# Antibody replacements against a single-stranded DNA-binding protein

The starting design is an antibody Fv modelled against the single-stranded DNA-binding protein of Enterococcus plantarum.

Target: MERGSLMNADNLVVLNGRLTKEVDLRYSQNGNAVAKFTVAVSRSRKEQDGSRKADFHNCIAFLKTAEIIADHFIKGSMIGIVGELQDNNYEKDGVKHYNKQIVVDTFGFRESRASSDN

Starting design: VH: QVQLVQSGGEVKKPGASVKVSCKASGYTSTYYSISWVRQAPGQGLEWMGWIQMNSGAANYEQKFQGRVTMTTDTSTGTAYMELRSLTSDDTAVYYCARRDLPNPYTDTISALDVWGQGTTVTVSS VL: DIQLTQSPDSLAVSLGERATINCKSSQSLFRSYQNKYRLAWYQQKPGQPPKLLIYWASDRFSGVPDRFSGSGSGTDFTLTISSLQAEDVAVYYCQQSHRRPWTFGGGTKVDIK

Folding the sequences together gives this model.
């Protein structure tokens, strides 16, 4: 995908949120690193009780990105993600599952601190 | 050059709590983690857990889950480890140690390169 | 969790002779991105905090004398002191940073024979 064209802009996801659990780092049969994790992102709109709902986004990273994310992010860490939405379809016990995941292109560290409590 | 300076040694009775501080000094940012490692007399190094300074996220070893709380004060660059319900088995030297958090474009050494001087905690009945 | 087993528990080596310390991991410590093994070695002298010697299994940390070297691959790693000096009397620990929780070996005490 090339940046600077309408085609490059057609599938872009930007997330800023928190990891909900430990990063699942595994190596494929070819020795390639794969990291799976979930990012919780609060919605901007408040509910009637003053709380904010969160959306949970399944993310997958490969190779260098997978290992770096697994090294430096834990449950509760803030993370910024740039990537693209892809199908995550699979078959288990004869049942087909039609899911989505975000394939990470790049990521960033985010500060959570006193500002996030305000 | 980063230094880690820990609070002084303490003598505690069983059932009490202890809170050890670990202050980073020198040039730095909040993009690092502080690990807590203890060592009972004559024993090896025992990992307790760690906390990310930039996020406040903490991870505890199973043995200490429920008894330990790790916190940060990013305005002072200080990490804290509180261990509750002390027993004589908790008599040890408690160390803090640091690893920098890299940006996505640099490699880390992935090791504990800076260690505090240690804080001796004695639990006696 | 990744278990690290050090051997021997202790050894005595004559001044100027080679000391060899082993660390075995319950699983591979390889990181394909770095093409390195996530194993570190620490030296701890009595009454002092640990001091980093080796990272990535074989890379010497800044200020560490050339007589200290690390080697190994997969699950089997070695710290070698090529010519033991009096100041090298210490306990040596390996530590993995491949998977959380990070873990230490049990330590190897090195004394002068």
């Amino acid at each position: 995908m090339e940046r600077g064209s309408l085609m490059n802009a057609d599938n872009l996801v930007v997330l800023n949120g928190r990891l909900t659990k430990e990063v699942d780092l595994r190596y494929s049969q070819n020795g390639n690193a794969v990291a799976k994790f979930t990012v919780a992102v609060s919605r901007s709109r408040k509910e009637q009780d003053g709380s904010r709902k969160a959306d949970f986004h399944n993310c997958i990273a490969f190779l260098k990105t997978a290992e770096i994310i697994a090294d430096h992010f834990i449950k509760g860490s803030m993370i910024g993600i740039v990537g693209e939405l892809q199908d995550n379809n699979y078959e288990k016990d004869g049942v087909k599952h039609y899911n989505k995941q975000i394939v990470v292109d790049t990521f960033g560290f985010r500060e959570s601190r006193a500002s996030s409590d305000n | 050059q980063v230094q880690l300076v820990q609070s002084g040694g303490e003598v505690k009775k069983p059932g009490a709590s202890v809170k050890v501080s670990c202050k980073a000094s020198g040039y730095t940012s909040t993009y690092y983690s502080i690990s807590w490692v203890r060592q009972a007399p004559g024993q090896g190094l025992e990992w307790m857990g760690w906390i990310q300074m930039n996020s406040g996220a903490a991870n505890y070893e199973q043995k200490f889950q429920g008894r330990v709380t790790m916190t940060t004060d990013t305005s002072t660059g200080t990490a804290y480890m509180e261990l509750r319900s002390l027993t004589s088995d908790d008599t040890a030297v408690y160390y803090c140690a640091r690893r920098d958090l890299p940006n996505p474009y640099t490699d880390t050494i992935s090791a504990l390169d800076v260690w505090g001087q240690g804080t001796t905690v004695t639990v006696s009945s | 969790d990744i278990q690290l087993t050090q051997s021997p528990d202790s050894l005595a080596v004559s001044l100027g002779e080679r000391a060899t310390i082993n660390c075995k991991s319950s699983q591979s410590l390889f990181r394909s991105y770095q093409n390195k093994y996530r194993l570190a070695w620490y030296q701890q002298k009595p009454g002092q905090p640990p001091k980093l010697l080796i990272y990535w299994a074989s890379d010497r940390f800044s200020g560490v004398p050339d007589r200290f070297s690390g080697s190994g691959s997969g699950t089997d790693f070695t710290l070698t002191i090529s010519s033991l000096q009096a100041e090298d009397v210490a306990v040596y620990y390996c530590q993995q940073s491949h998977r959380r929780p990070w873990t230490f070996g049990g330590g190897t005490k090195v004394d002068i024979k």

Binder residues carry H: (heavy chain) or L: (light chain) and are numbered sequentially along each chain; target residues have no prefix. The light chain meets the helix bearing Glu67 and Asp71, CDR-H3 covers His72, CDR-H2 lies over Ile74, and CDR-H1 reaches Phe109 and Glu111.

All structures and binding effects here are computed, not measured, and may be mistaken. Each trial is compared with the reference, the best design so far.

## Trial 1

What does H:Q52E + H:P104I do in CDR-H2 and CDR-H3?

Result: The pair gives a predicted loss. In the reference, H:Gln52 hydrogen-bonds to Ser77 and the His72 backbone, and H:Pro104 rests on Phe107. Glutamate lacks glutamine's hydrogen-bond donor, a possible cause, but the variant cannot be placed reliably.

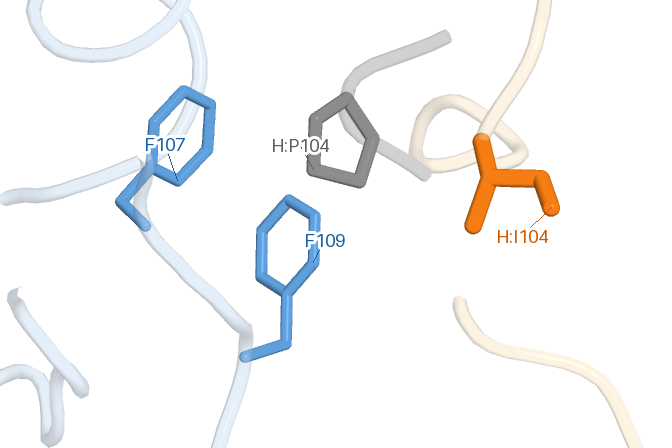
H:P104I near Phe107 and Phe109, with the variant laid onto the earlier pose (old side chain gray, new orange, target blue). Here and below, any dashes link polar atoms that lie close in one sampled model; the discussion ignores those that don't recur across predictions.

## Trial 2

How does L:Y33F + L:R100E fare in CDR-L1 and CDR-L3?

Result: It is predicted to destabilize the complex. L:Tyr33 lies against Lys64, while L:Arg100 pairs with Glu22 and hydrogen-bonds to the backbone of Ala70, Asp71 and Phe73. The new pose is uncertain. Charge reversal beside Glu22 may be responsible, although the tyrosine's hydroxyl also disappears.

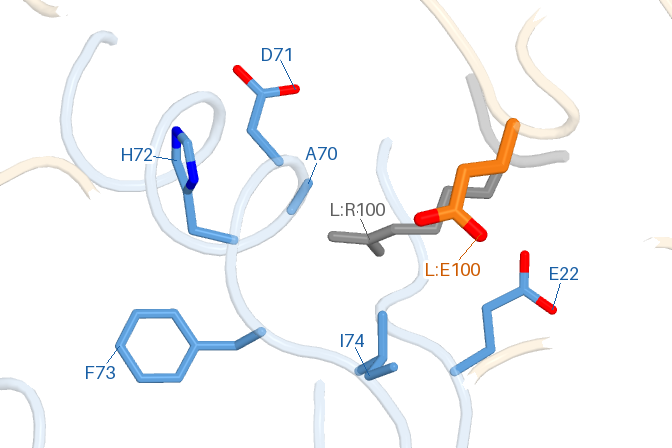
L:R100E beside Glu22 and the stretch from Ala70 to Ile74.

## Trial 3

What follows from H:Y105F + L:R38G, in CDR-H3 and CDR-L1?

Result: The predicted effect is negative. H:Tyr105 only grazes Thr106, and L:Arg38 forms a salt bridge with Asp71. Glycine removes that side chain and may loosen the loop, but no dependable pose emerges to show which replacement matters.

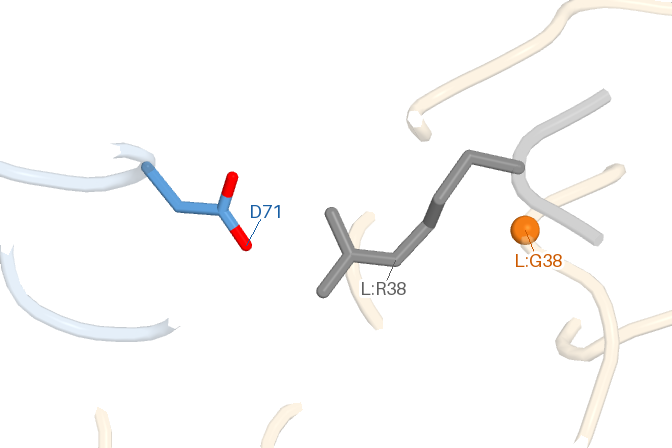
L:R38G beside Asp71.

## Trial 4

What happens with L:Q34R alone, in CDR-L1?

Result: It is predicted to be tolerated, with essentially no change, and the reference stays. The glutamine just brushes Glu67, and arginine finds no lasting partner despite that nearby negative charge.

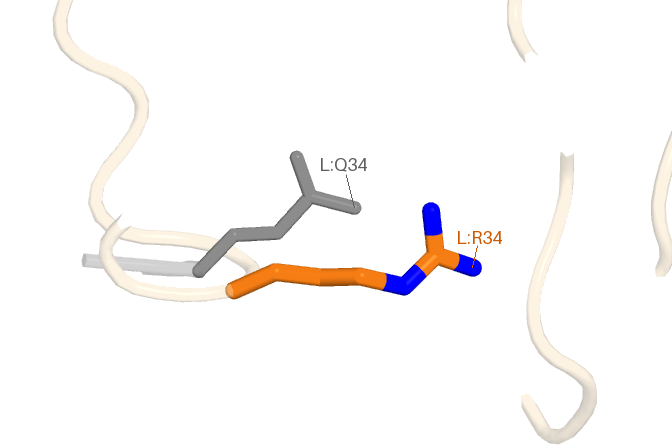
L:Q34R, with no target residue close enough to draw.

## Trial 5

How does H:Y31I + H:N59D play out in CDR-H1 and CDR-H2?

Result: A predicted gain makes this the new reference. H:Ile31 keeps the tyrosine's packing on Phe109 and Glu111 and adds Arg110. H:Asp59 stays marginal, skimming Ile74 but no longer Glu22.

Elsewhere, H:Ser29 and H:Thr30 gain hydrogen bonds to Glu111, and H:Ser55 to Arg18, while the light chain gives up contacts with Glu67 and Tyr27. The smaller isoleucine may let CDR-H1 settle closer, though its contribution is not isolated.

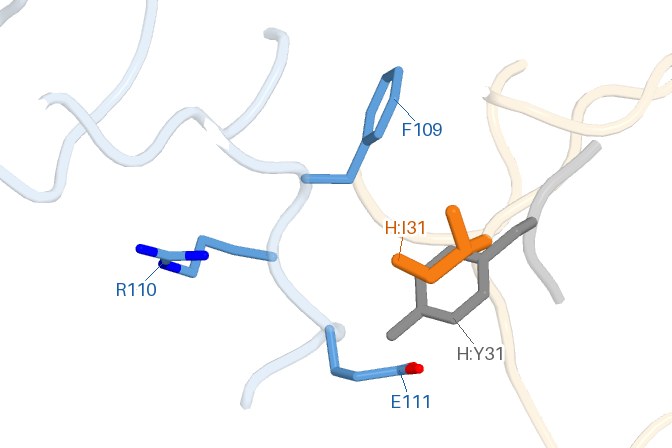
H:Y31I with Phe109, Arg110 and Glu111.

## Trial 6

What is the effect of H:N54D + H:R99Y, in CDR-H2 and CDR-H3?

Result: The predicted loss is large. H:Asn54 hydrogen-bonds to the Arg110 backbone, and H:Arg99 to His72. Both replacements shift the charge toward negative, which plausibly suits a site containing Asp71 and Glu111 poorly. The variant's placement is too uncertain to confirm this.

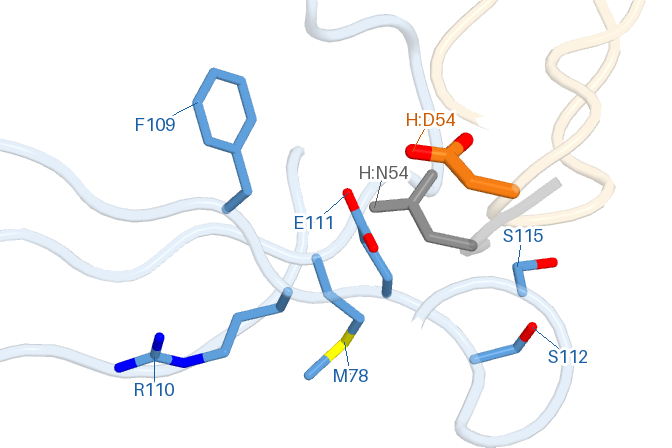
H:N54D among Met78, Phe109, Arg110, Glu111, Ser112 and Ser115.

## Trial 7

What comes of H:A58L + L:S32P, in CDR-H2 and CDR-L1?

Result: The combination is predicted to be strongly damaging, and leaves the pose unresolved. H:Ala58 and L:Ser32 only skim Ile74 and Glu67, respectively, so their contacts explain little. Leucine's bulk or proline's backbone constraint might distort a loop.

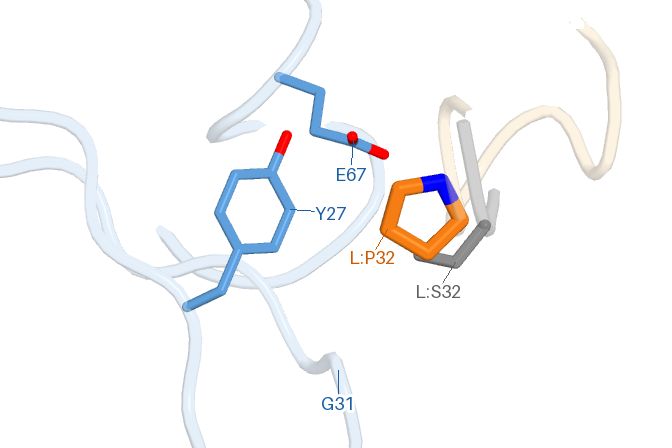
L:S32P near Tyr27, Gly31 and Glu67, with the variant laid onto the earlier pose.

## Trial 8

How does H:P102Q alone affect CDR-H3?

Result: It is predicted to destabilize the complex. H:Pro102 nestles against His72 and Phe109, whereas glutamine holds no stable contact. H:Arg99 gains a salt bridge with Asp71 and H:Pro104 reaches Phe109, but H:Ser29 loses its bond to Glu111. Proline's compact, rigid ring probably suits these aromatic neighbours better.

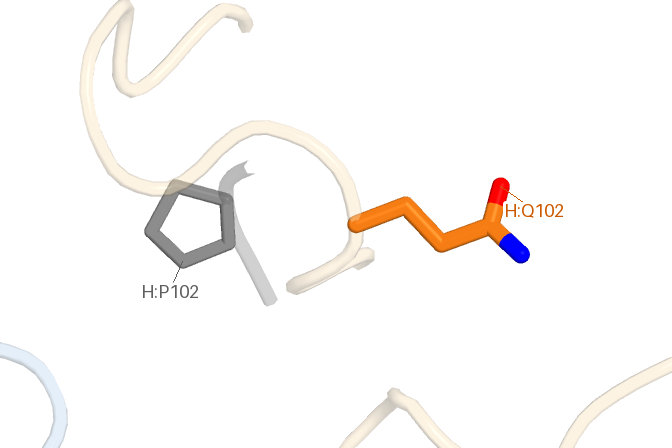
H:P102Q, with the old binder laid onto the new pose and no target residue close enough to draw.

## Trial 9

What does H:T108Y + L:R38I bring to CDR-H3 and CDR-L1?

Result: The predicted effect is positive, and both replacements enter the reference. H:Tyr108 packs against His72, as threonine did, and adds a hydrogen bond to it. L:Ile38 surrenders the Asp71 salt bridge and has no consistent contact. That bridge is therefore dispensable here, so its removal may not explain trial 3. Tyrosine is the likelier source of the gain, but is not tested alone.

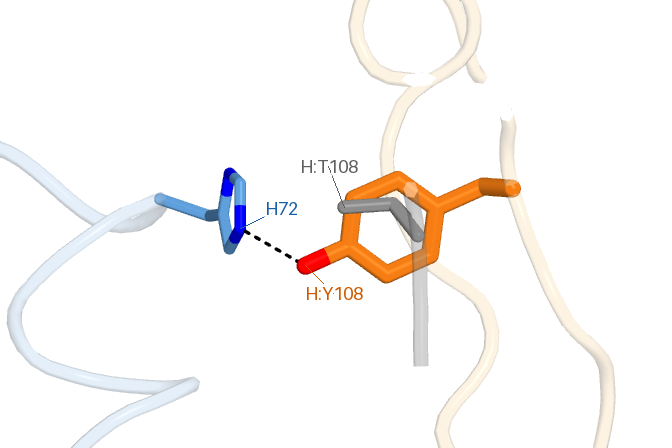
H:T108Y beside His72.

## Trial 10

How does H:T30N + H:P104I fare in CDR-H1 and CDR-H3?

Result: This is a predicted loss. H:Thr30 hydrogen-bonds to Glu111 and the Ser112 backbone and packs against Ser112; asparagine manages only hydrogen bonding to Ser112. H:Ile104 preserves proline's contact with Phe107. The contacts point to position 30, although H:P104I also belongs to the losing pair in trial 1.

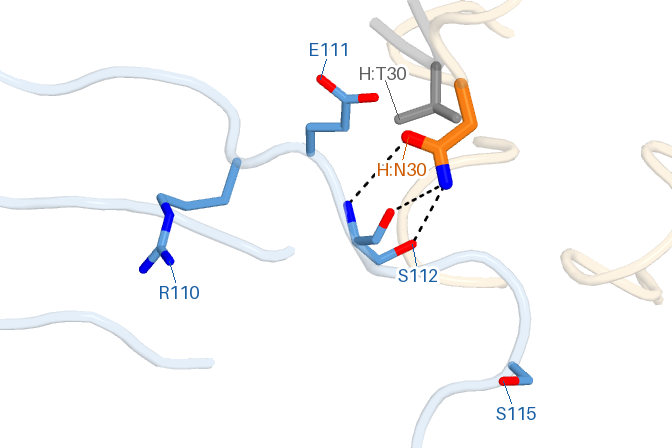
H:T30N with Arg110, Glu111, Ser112 and Ser115.

## Trial 11

What happens when CDR-L1 takes L:R31Q + L:Y33T?

Result: The pair is predicted to destabilize the complex severely. L:Arg31 has only glancing contact with Asp71 and His72. L:Tyr33, however, now lies along Lys64, Glu67, Ile68 and Asp71 and hydrogen-bonds to Asp71 and His72. Threonine is probably too short to span this helix face, though the variant has no trustworthy pose and also loses a positive charge.

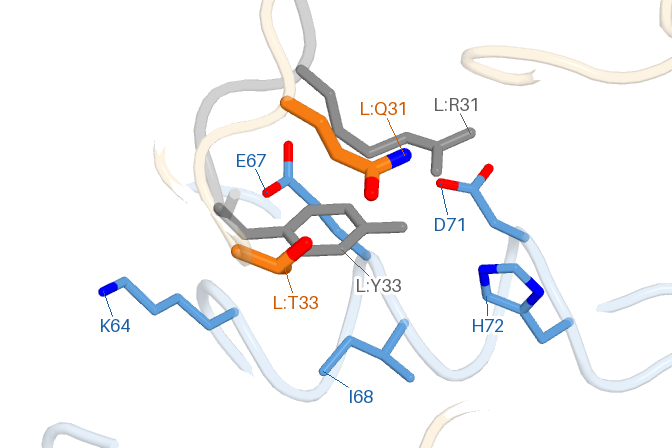
L:R31Q + L:Y33T facing Lys64, Glu67, Ile68, Asp71 and His72.

## Trial 12

What does H:S29N + H:P102A do in CDR-H1 and CDR-H3?

Result: It is predicted to be damaging. H:Asn29 merely grazes Glu111, to which serine hydrogen-bonds, and H:Ala102 loses the packing on His72 and Phe109. H:Tyr105 picks up Phe107, but H:Thr30 loses its bond to the Ser112 backbone and H:Ile31 leaves Arg110. Alanine, like glutamine, fails to reproduce proline's contacts, though either replacement could contribute.

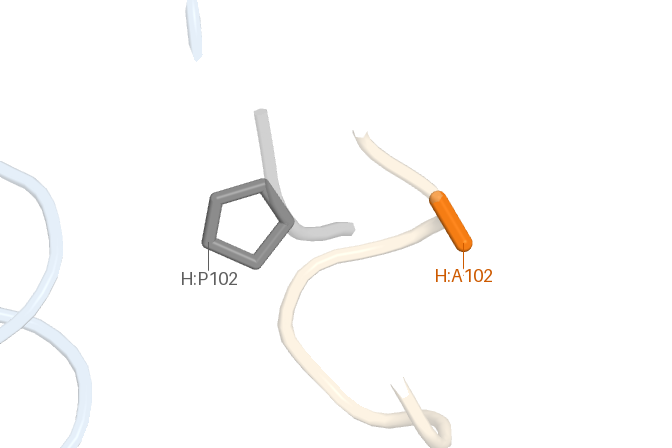
H:P102A, with the old binder laid onto the new pose and no target residue close enough to draw.

## Trial 13

What is the effect of H:P104R alone, in CDR-H3?

Result: It is predicted to be advantageous and becomes the reference. Proline's packing on Phe107 disappears and arginine makes no persistent contact, so the contacts do not explain the gain. A freer backbone or added positive charge might help.

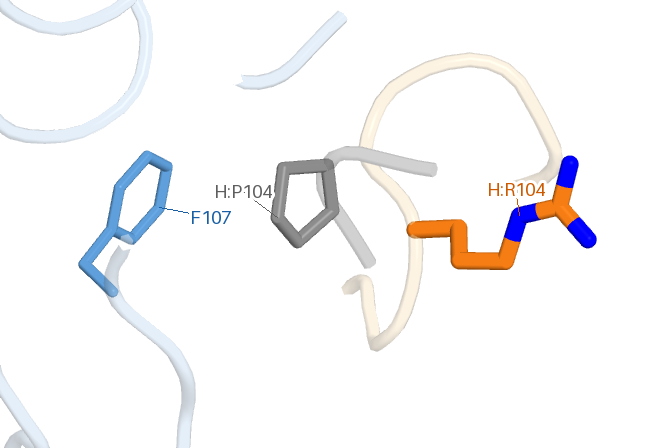
H:P104R near Phe107.

## Trial 14

How does H:A57M + H:Y108S play out in CDR-H2 and CDR-H3?

Result: The predicted effect is strongly negative. H:Ala57 fits against Ile74 and Gly76, where methionine may be too bulky. Serine lacks the ring and reach with which H:Tyr108 engages His72. Either could matter, and the new pose remains unclear.

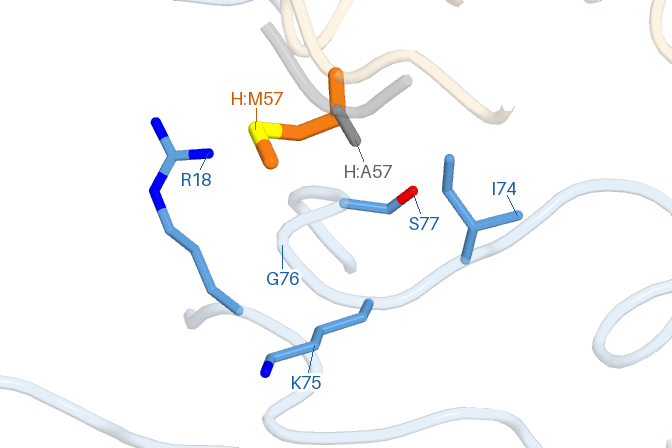
H:A57M near Arg18, Ile74, Lys75, Gly76 and Ser77.

## The final design

The best design comes from trial 13 and carries H:Y31I + H:N59D + H:P104R + H:T108Y + L:R38I. Its predicted gain over the start is large, and its interface is modelled with moderate confidence.

Final design: VH: QVQLVQSGGEVKKPGASVKVSCKASGYTSTIYSISWVRQAPGQGLEWMGWIQMNSGAADYEQKFQGRVTMTTDTSTGTAYMELRSLTSDDTAVYYCARRDLPNRYTDYISALDVWGQGTTVTVSS VL: DIQLTQSPDSLAVSLGERATINCKSSQSLFRSYQNKYILAWYQQKPGQPPKLLIYWASDRFSGVPDRFSGSGSGTDFTLTISSLQAEDVAVYYCQQSHRRPWTFGGGTKVDIK

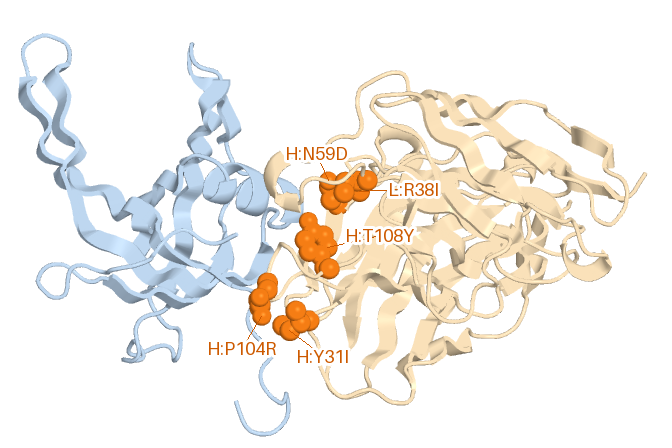
The final complex, with the target pale blue, the binder pale orange and side chains that differ from the start as orange spheres.

## What this target wants

Along the helix from Lys64 to His72, the predictions favor aromatic side chains that also hydrogen-bond: L:Tyr33 and H:Tyr108. H:Pro102 supplies a compact ring against His72 and Phe109, while L:Arg31, L:Arg99 and L:Arg100 engage Asp71.

Along the loop from Phe109 to Ser112, they favor small hydroxyl side chains at H:Ser29 and H:Thr30, with hydrophobic packing from H:Ile31. In CDR-H2, they favor neutral amides at H:Gln52 and H:Asn54 for backbone hydrogen bonds, and a small H:Ala57 beside H:Trp50 over Ile74. H:Arg104 is preferred to proline for reasons that remain unclear.

The predictions argue against replacing H:Pro102, shrinking L:Tyr33 or H:Tyr108, enlarging H:Ala57 or H:Ala58, and putting proline in place of L:Ser32. They also disfavor acids in place of H:Gln52, H:Asn54 or L:Arg100. Most of these preferences come from paired replacements, so only those at heavy-chain positions 102 and 104 rest on single changes.